Researcher: The target is the bacterial divalent-cation tolerance protein CutA: MEQAALVYTTWPSVVEAEAAGLALIEATLAACVNILPGMRSIYRWEGVVERAQETVMIVKTNTTRSDAVVAAVRARHPYKTPAIVVVPVTGGEPAYLAWIITETAE

The starting antibody Fv, with its heavy chain (HC) and light chain (LC) each numbered sequentially, is: VH: EVQLLESGGGLVQPGGSLRLSCAASGFNFLSFDQMWVRQAPGKGLEWVSGIIINTDSIVYADSVKGRFTISRDNSKNTLYLQMNSLRAEDTAVYYCAYTTLHTHDFDGIAIWGQGTMVTVSS VL: DIQMTQSPSTLSASVGDRVTITCRASQSIFNFLAWYQQKPGKAPKLLIYKARRLESGVPSRFSGSGSGTEFTLTISSLQPDDFATYYCQQFYDGFTFGQGTKVEIK

The predicted pose of the binder on its target:
Amino acid sequence: MEQAALVYTTWPSVVEAEAAGLALIEATLAACVNILPGMRSIYRWEGVVERAQETVMIVKTNTTRSDAVVAAVRARHPYKTPAIVVVPVTGGEPAYLAWIITETAE
Amino acid sequence: EVQLLESGGGLVQPGGSLRLSCAASGFNFLSFDQMWVRQAPGKGLEWVSGIIINTDSIVYADSVKGRFTISRDNSKNTLYLQMNSLRAEDTAVYYCAYTTLHTHDFDGIAIWGQGTMVTVSS
Amino acid sequence: DIQMTQSPSTLSASVGDRVTITCRASQSIFNFLAWYQQKPGKAPKLLIYKARRLESGVPSRFSGSGSGTEFTLTISSLQPDDFATYYCQQFYDGFTFGQGTKVEIK
């Protein structure tokens, strides 16, 4: 059964996130992308707490397309090990979820 | 080959204008913070203007606000600095620089041009 | 603008000495600090970023430490090639440089 999925991604820049997002839409791999600039991350690296500043792109897609989304994002991504995380959608507004499935149909 | 090439420097009278260009090639410059940095003869480095790429926002040093404008043309891989109302104190070598220092876990990169000389003199 | 204050302005040392240069920010910049080396007539060269991370190809005698408002660049055993001027740069808000520290070999 087809279900909606989100793919959470992070980027060094707004411009690269937008270029990747447009490519996903044009390839029918996403119904929508949300691009959120100015994300601040806090993490531990080699025993020290560090901070970074990045852009988030959330991809709204179909579970049947999520592997292709991961591959497409990875291919365009400037990071050696990019943050690309698939999040299953377990519910939501039914017409909105149906729209995501319709726009990402194979 | 990774390159930044500045151009547009020269001699100009006080109150005049110049437009500097920085052509980028050989790398994915859209992942980089972009900046203009100047150095007066015998003096230290002074940041002038920049583009913060993670918010796509523009910042200026207080010394140039209202007189200088940074812009870019992504189709030409080129960064610009429009300098108006020039003063003797603006005399310097102007560098463009691209850096990836802000990101999580990846190698920091700093690419600098060779500089272009701007002389503001009567 | 965030002000960056370096000390000392000039430093004389012999080959083999341990050299320490300090940079203070007017407000917390967390780890958003870089160190550059500049030789006369040349563009600056990145040594250290995120206060502590050594740039690829930079000799291991260079190290950085600190966070918040106080930062240190250390050269563990000064070499003839290390005669240069050193700058710190914050990149938390804007891209402000310190005024520089000239290292002279006795």

Modeller: The structures and all effects on binding are a prediction model's presumably reasonable guesses, not measurements.

Researcher: The first candidate is HC I53→V. In CDR-H2, the isoleucine rests against target S13 and makes a backbone hydrogen bond with V14. What happens?

Modeller: It is expected to be a much stronger binder and becomes the parent for the next swaps. Valine keeps both interactions, and LC Y92 settles against target R40. A smaller branched side chain may fit more easily, though the contacts hardly explain so large a gain.

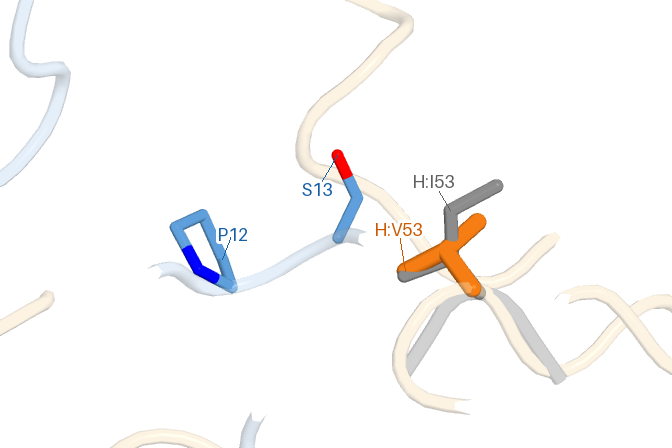
HC I53→V beside target P12 and S13, with the old side chain gray, the new one orange and target residues blue. These views use one predicted model apiece and draw its polar contacts as dashes; a bond that most other predictions lack is treated as absent in the text.

Researcher: Next is HC N54→S/LC Y92→D. The asparagine lies against target Q53 and E54, its backbone bonding to G38 and T55. The CDR-L3 tyrosine touches and hydrogen-bonds to target R40.

Modeller: A stronger binder is expected, so both swaps carry forward. Serine preserves the old contacts and adds a hydrogen bond to target Q53, while aspartate forms a salt bridge with R40. Pairing opposite charges plausibly helps, but either swap could be responsible.

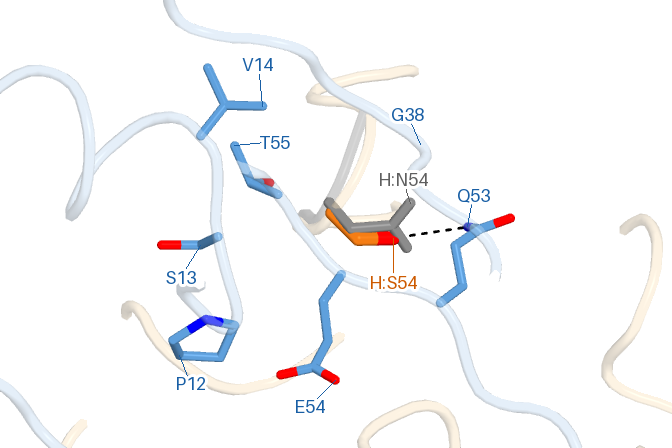
HC N54→S among target residues including G38, Q53, E54 and T55.

Researcher: What about HC F106→L? This CDR-H3 ring touches target P12, P78 and Y79.

Modeller: Predicted binding is about the same, and the parent stays. Leucine loses target P78 but still reaches P12 and Y79, so this nonpolar patch apparently does not require a ring.

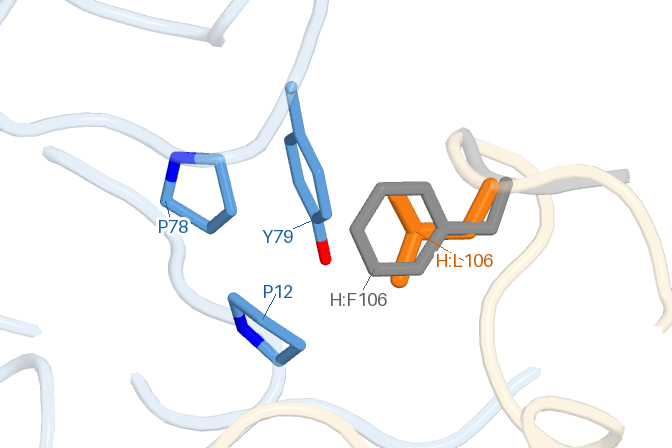
HC F106→L with target P12, P78 and Y79.

Researcher: Now HC H102→R/LC N31→D. The histidine sits against target Q53, bonded backbone to backbone. The CDR-L1 asparagine touches target E50 and hydrogen-bonds to the backbone of R51.

Modeller: This one is expected to bind more strongly and takes over as parent. Both hydrogen bonds survive, the contact with target E50 goes, and LC K50 gains a bond to the target R51 backbone. The new charges may complement target E54 and R51, although neither forms a salt bridge and their effects cannot be separated.

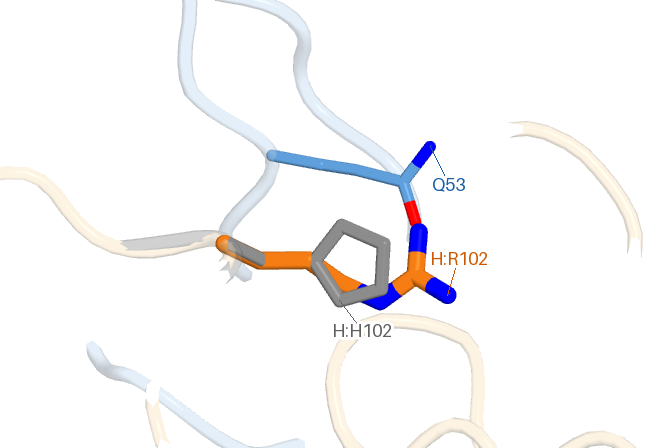
HC H102→R beside target Q53.

Researcher: And HC R102→E, replacing the arginine that now lies against target Q53 and bonds to its backbone?

Modeller: Expect a much weaker binder; the arginine stays. Glutamate makes no lasting contact, and HC L30, T103 and D105 lose interactions with target S13, P12 and Y79, respectively. Since histidine and arginine both fit, the negative charge is the likely problem, perhaps because target E54 is nearby.

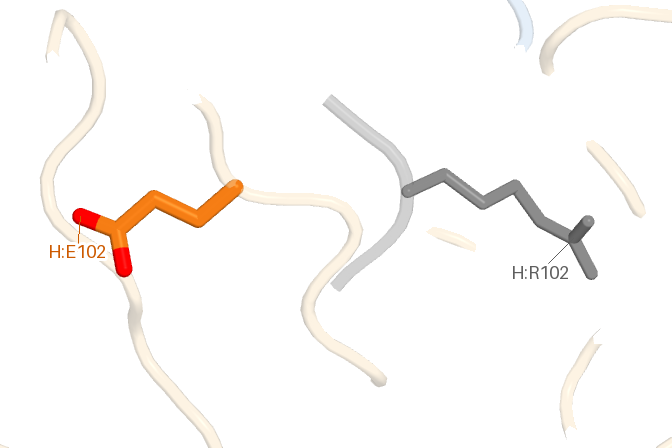
HC R102→E, with the old binder overlaid on the new pose.

Researcher: Take HC N28→Y/LC F32→L. The CDR-H1 asparagine hydrogen-bonds to target E16, and the CDR-L1 phenylalanine lies against R40, R51 and A52.

Modeller: The candidate is expected to be a weaker binder and is dropped. Tyrosine keeps the bond and adds packing with target E16 and P78, but leucine only grazes R51. Losing the broad aromatic face probably outweighs the added contact, though neither swap is isolated.

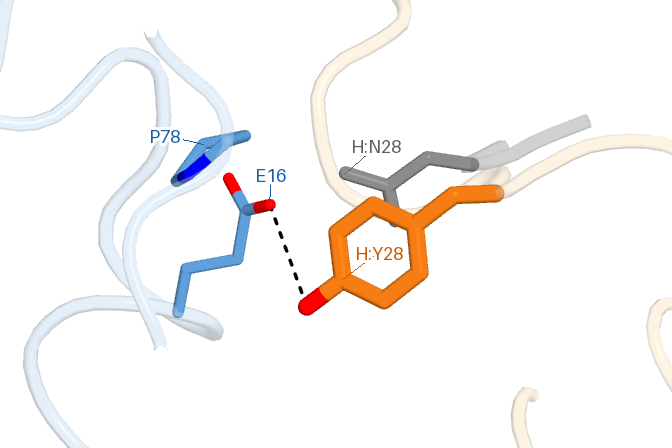
HC N28→Y with target E16 and P78.

Researcher: How does LC F30→I/LC K50→R fare? The phenylalanine touches target R51, and the CDR-L2 lysine bonds to that residue's backbone.

Modeller: Weaker binding is predicted, so the parent stands. Isoleucine still touches target R51, while arginine keeps the backbone bond and adds packing there and a salt bridge with E50. However, LC D31 loses its hydrogen bond, LC F32 leaves target A52, and HC T103 leaves P12. A new salt bridge may not repay disturbing its neighbours.

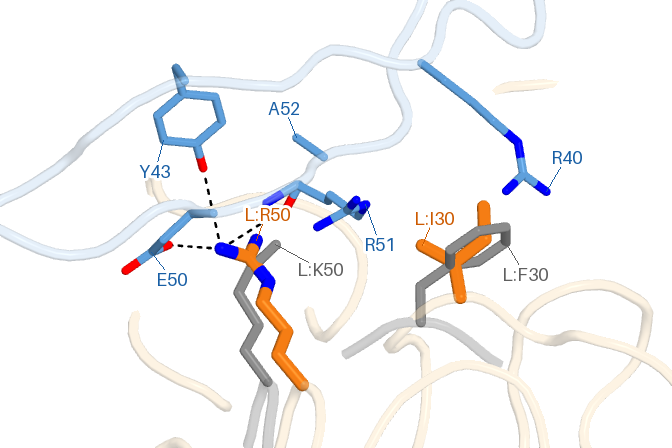
LC F30→I/LC K50→R near target R40, Y43, E50, R51 and A52.

Researcher: Consider HC H104→N/HC D105→P/LC F32→I/LC R53→L. The histidine touches target Y43 and hydrogen-bonds to E54, and the aspartate rests on Y79. The phenylalanine covers target R40, R51 and A52, while the arginine meets W45 and pairs with E50.

Modeller: That is expected to be a far weaker binder, and it is set aside. Asparagine only brushes target Y79, isoleucine retains just R51, and leucine has no stable partner. Proline engages target Y43 and Y79, and salt bridges appear elsewhere, but these apparently cannot replace what is lost. No single swap can be blamed.

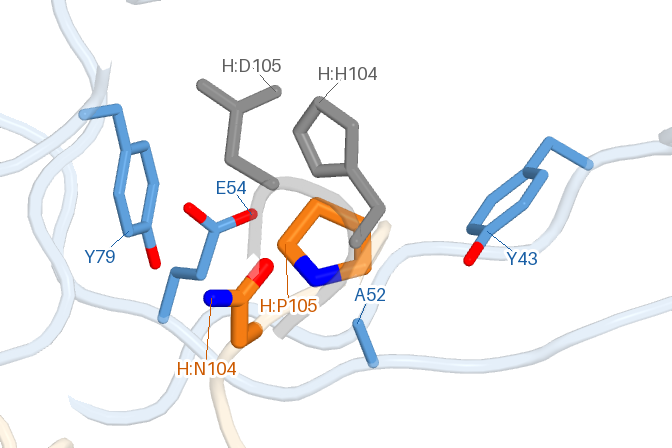
HC H104→N/HC D105→P near target Y43, A52, E54 and Y79, with the old binder overlaid on the new pose.

Researcher: Next comes HC S31→Y/HC D56→G/HC D105→G/LC D31→Y. The serine touches target P12 and bonds to E16. The HC aspartates contact target V14 and Y79, respectively, and the LC aspartate bonds to the R51 backbone.

Modeller: The expectation is a much weaker binder, leaving the parent in place. No reliable bound arrangement emerges, so new contacts cannot be read. Tyrosines might crowd small polar sites, while glycines might loosen the loops.

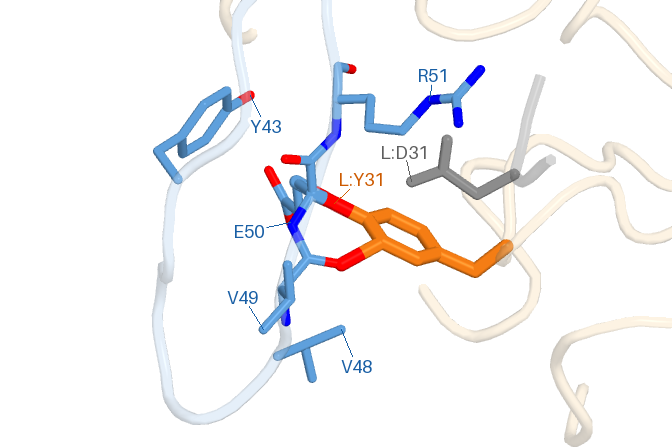
LC D31→Y near target Y43, V48, V49, E50 and R51.

Researcher: What of HC S31→G/LC R53→V? Again, the serine meets target P12 and E16, and the arginine touches W45 and pairs with E50.

Modeller: It comes out as a weaker binder in the prediction and is not kept. Glycine only skims target P12, S13 and E16, and valine makes no sustained contact. Each swap removes a polar link to a target glutamate, which probably costs more than new bonds to Q53 elsewhere return.

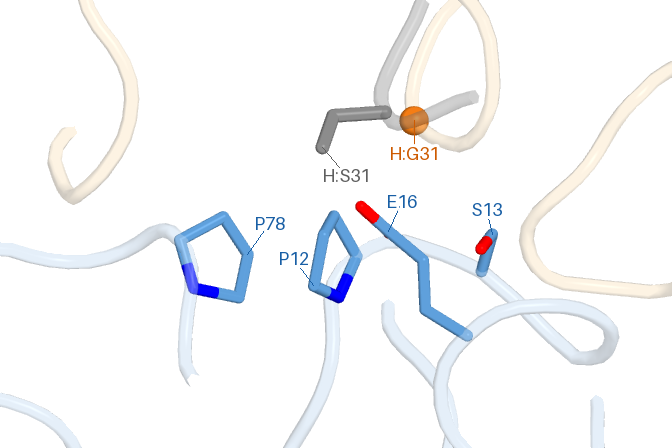
HC S31→G with target P12, S13, E16 and P78.

Researcher: Then HC S54→G/LC F32→V. The serine contacts target Q53 and E54 and hydrogen-bonds to G38, Q53 and T55. The ring lies against target R40, R51 and A52.

Modeller: Binding is expected to be far weaker, so neither swap stays. The complex has no dependable predicted arrangement. Glycine may make a bonded backbone too flexible, and valine may be too short to replace the ring.

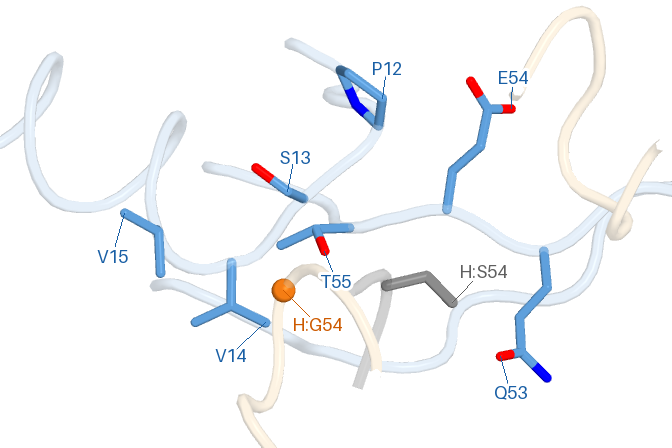
HC S54→G overlaid on the parent's pose, near target residues including V14, Q53, E54 and T55.

Researcher: And HC L30→K/HC D56→V? The leucine rests against target V15 and E16, its backbone bonding to S13. The aspartate touches target V14.

Modeller: A much weaker binder is expected, and the parent is retained. Placement on the target is again uncertain. Lysine may suit the nonpolar target V15 poorly, or valine may distort CDR-H2, but no contacts are available to decide.

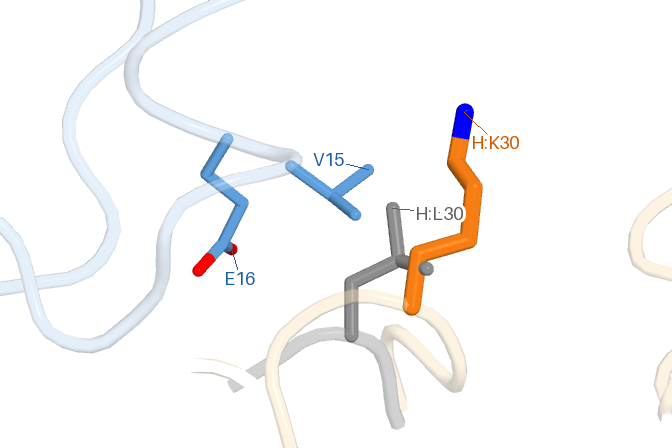
HC L30→K overlaid on the parent's pose, beside target V15 and E16.

Researcher: What does LC E55→H do? This CDR-L2 glutamate has no persistent contact with the target.

Modeller: The candidate is expected to bind about as well as the parent, which stays. Histidine makes no lasting contact either, consistent with a position outside the interface.

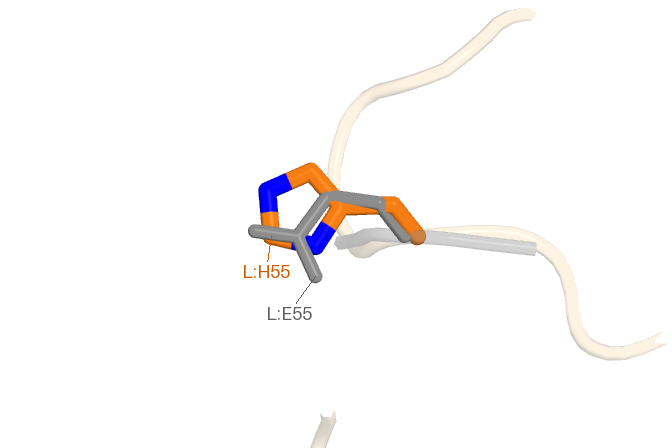
LC E55→H, with no target residue close enough to be drawn.

Researcher: Now HC D105→G alone, removing the side chain that rests on target Y79.

Modeller: It is expected to be a much weaker binder and is discarded. Glycine scarcely reaches target Y79, and HC S54 loses its bond to Q53, although LC R53 gains links to target W45 and E46. The aspartate may help hold CDR-H3 in shape. This swap could also account for much of the loss in the earlier candidate containing it.

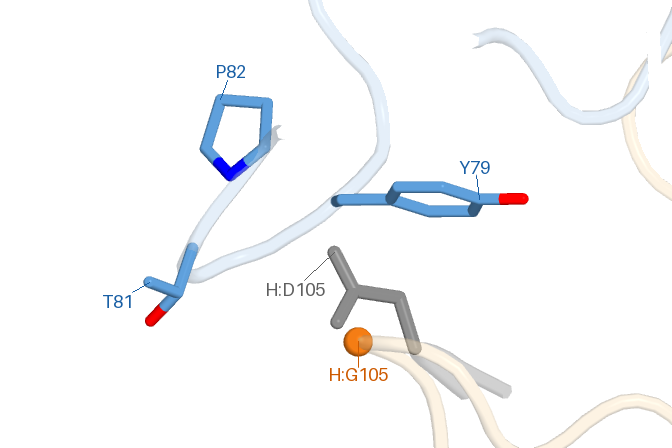
HC D105→G near target Y79, T81 and P82.

Researcher: How about HC F106→M, where the ring lies against target P78 and Y79?

Modeller: No real change in binding is predicted, and phenylalanine stays. Methionine touches target P12 and Y79, as leucine does, suggesting that various sizeable hydrophobic side chains serve here.

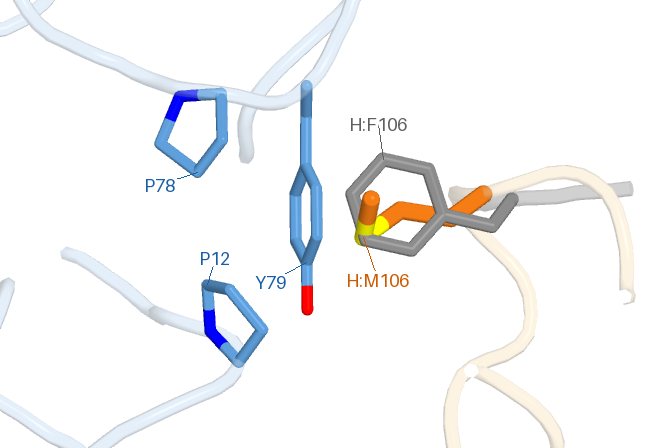
HC F106→M with target P12, P78 and Y79.

Researcher: Next is HC T55→S/HC I58→T/HC F106→L/LC E55→H. The CDR-H2 threonine grazes target V14, P37, G38 and Q53, and the ring touches P78 and Y79. The isoleucine and glutamate have no regular partners.

Modeller: Together they are expected to give a stronger binder, which becomes the parent. Serine remains marginal, leucine meets target P12 and Y79, and the other swaps stay out of contact. HC R102 gains a bond to target Q53 as HC S54 loses one, and HC H104 reaches target W45 as LC R53 leaves it. The leucine and histidine swaps are each neutral alone, so the CDR-H2 changes or the combination may matter; the contacts give no clear explanation.

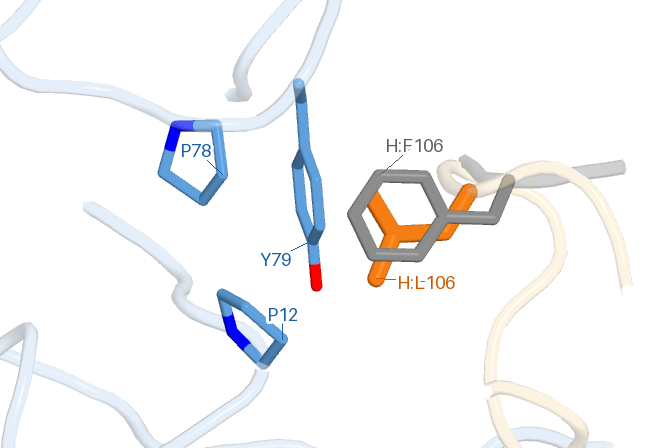
HC F106→L beside target P12, P78 and Y79.

Researcher: And LC F30→M/LC F32→L? Both rings touch target R51, and LC F32 also reaches A52 and Q53.

Modeller: This is expected to be a far weaker binder, so both rings stay. Methionine maintains contact with target R51, but leucine hardly reaches it. Every candidate replacing LC F32 has weaker predicted binding, which suggests the ring matters, though it never changes alone.

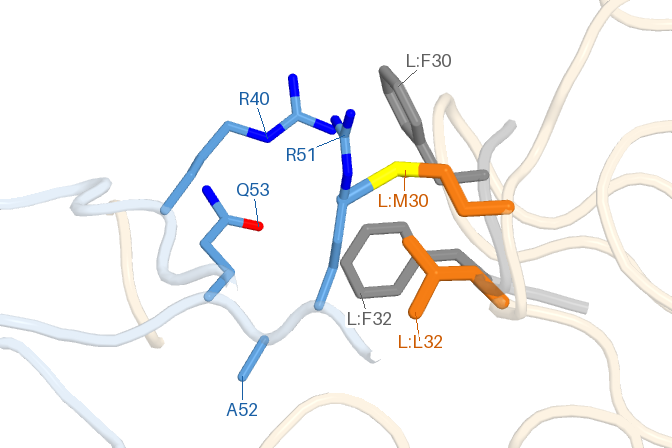
LC F30→M/LC F32→L with target R40, R51, A52 and Q53.

Researcher: Which design comes out best overall?

Modeller: The current parent, carrying HC I53→V/N54→S/T55→S/I58→T/H102→R/F106→L and LC N31→D/E55→H/Y92→D. It has a confidently modelled interface and is expected to be a much stronger binder than the start. Its sequence is: VH: EVQLLESGGGLVQPGGSLRLSCAASGFNFLSFDQMWVRQAPGKGLEWVSGIIVSSDSTVYADSVKGRFTISRDNSKNTLYLQMNSLRAEDTAVYYCAYTTLRTHDLDGIAIWGQGTMVTVSS VL: DIQMTQSPSTLSASVGDRVTITCRASQSIFDFLAWYQQKPGKAPKLLIYKARRLHSGVPSRFSGSGSGTEFTLTISSLQPDDFATYYCQQFDDGFTFGQGTKVEIK

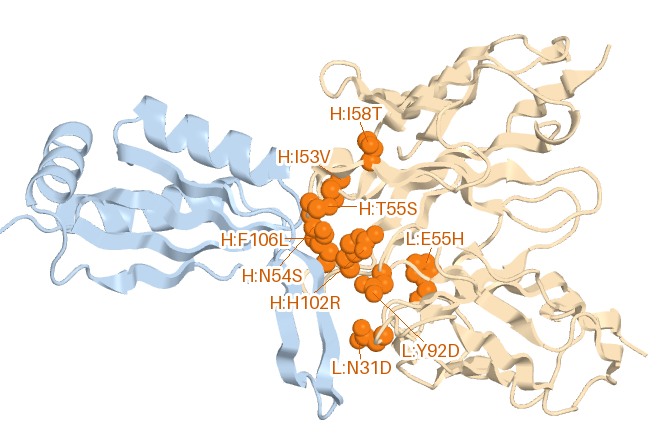
The whole final complex, with the target pale blue, the binder pale orange and side chains that differ from the start as orange spheres.

Researcher: So what does this target want from a binder?

Modeller: Around target P12 to E16, the predictions favor valine over isoleucine at HC 53, with hydrophobic HC L30 against target V15 and small polar HC S31 bonding to E16. Near target Q53, they favor serine at HC 54 and arginine at HC 102, both making backbone hydrogen bonds. Target Y79 is met by HC D105 and a hydrophobic side chain at HC 106, whether phenylalanine, leucine or methionine.

On the light chain, they favor aromatic LC F30 and F32 against target R51, aspartate at LC 31 by its backbone, acidic LC D92 opposite target R40, and basic LC R53 opposite target E50. These preferences rest on combined swaps and are less certain.

The clearest things to avoid are glutamate at HC 102 and glycine at HC 105. The predictions also discourage shrinking LC F32, stripping away the partners of target E16 and E50, and adding a contact at the expense of those around it.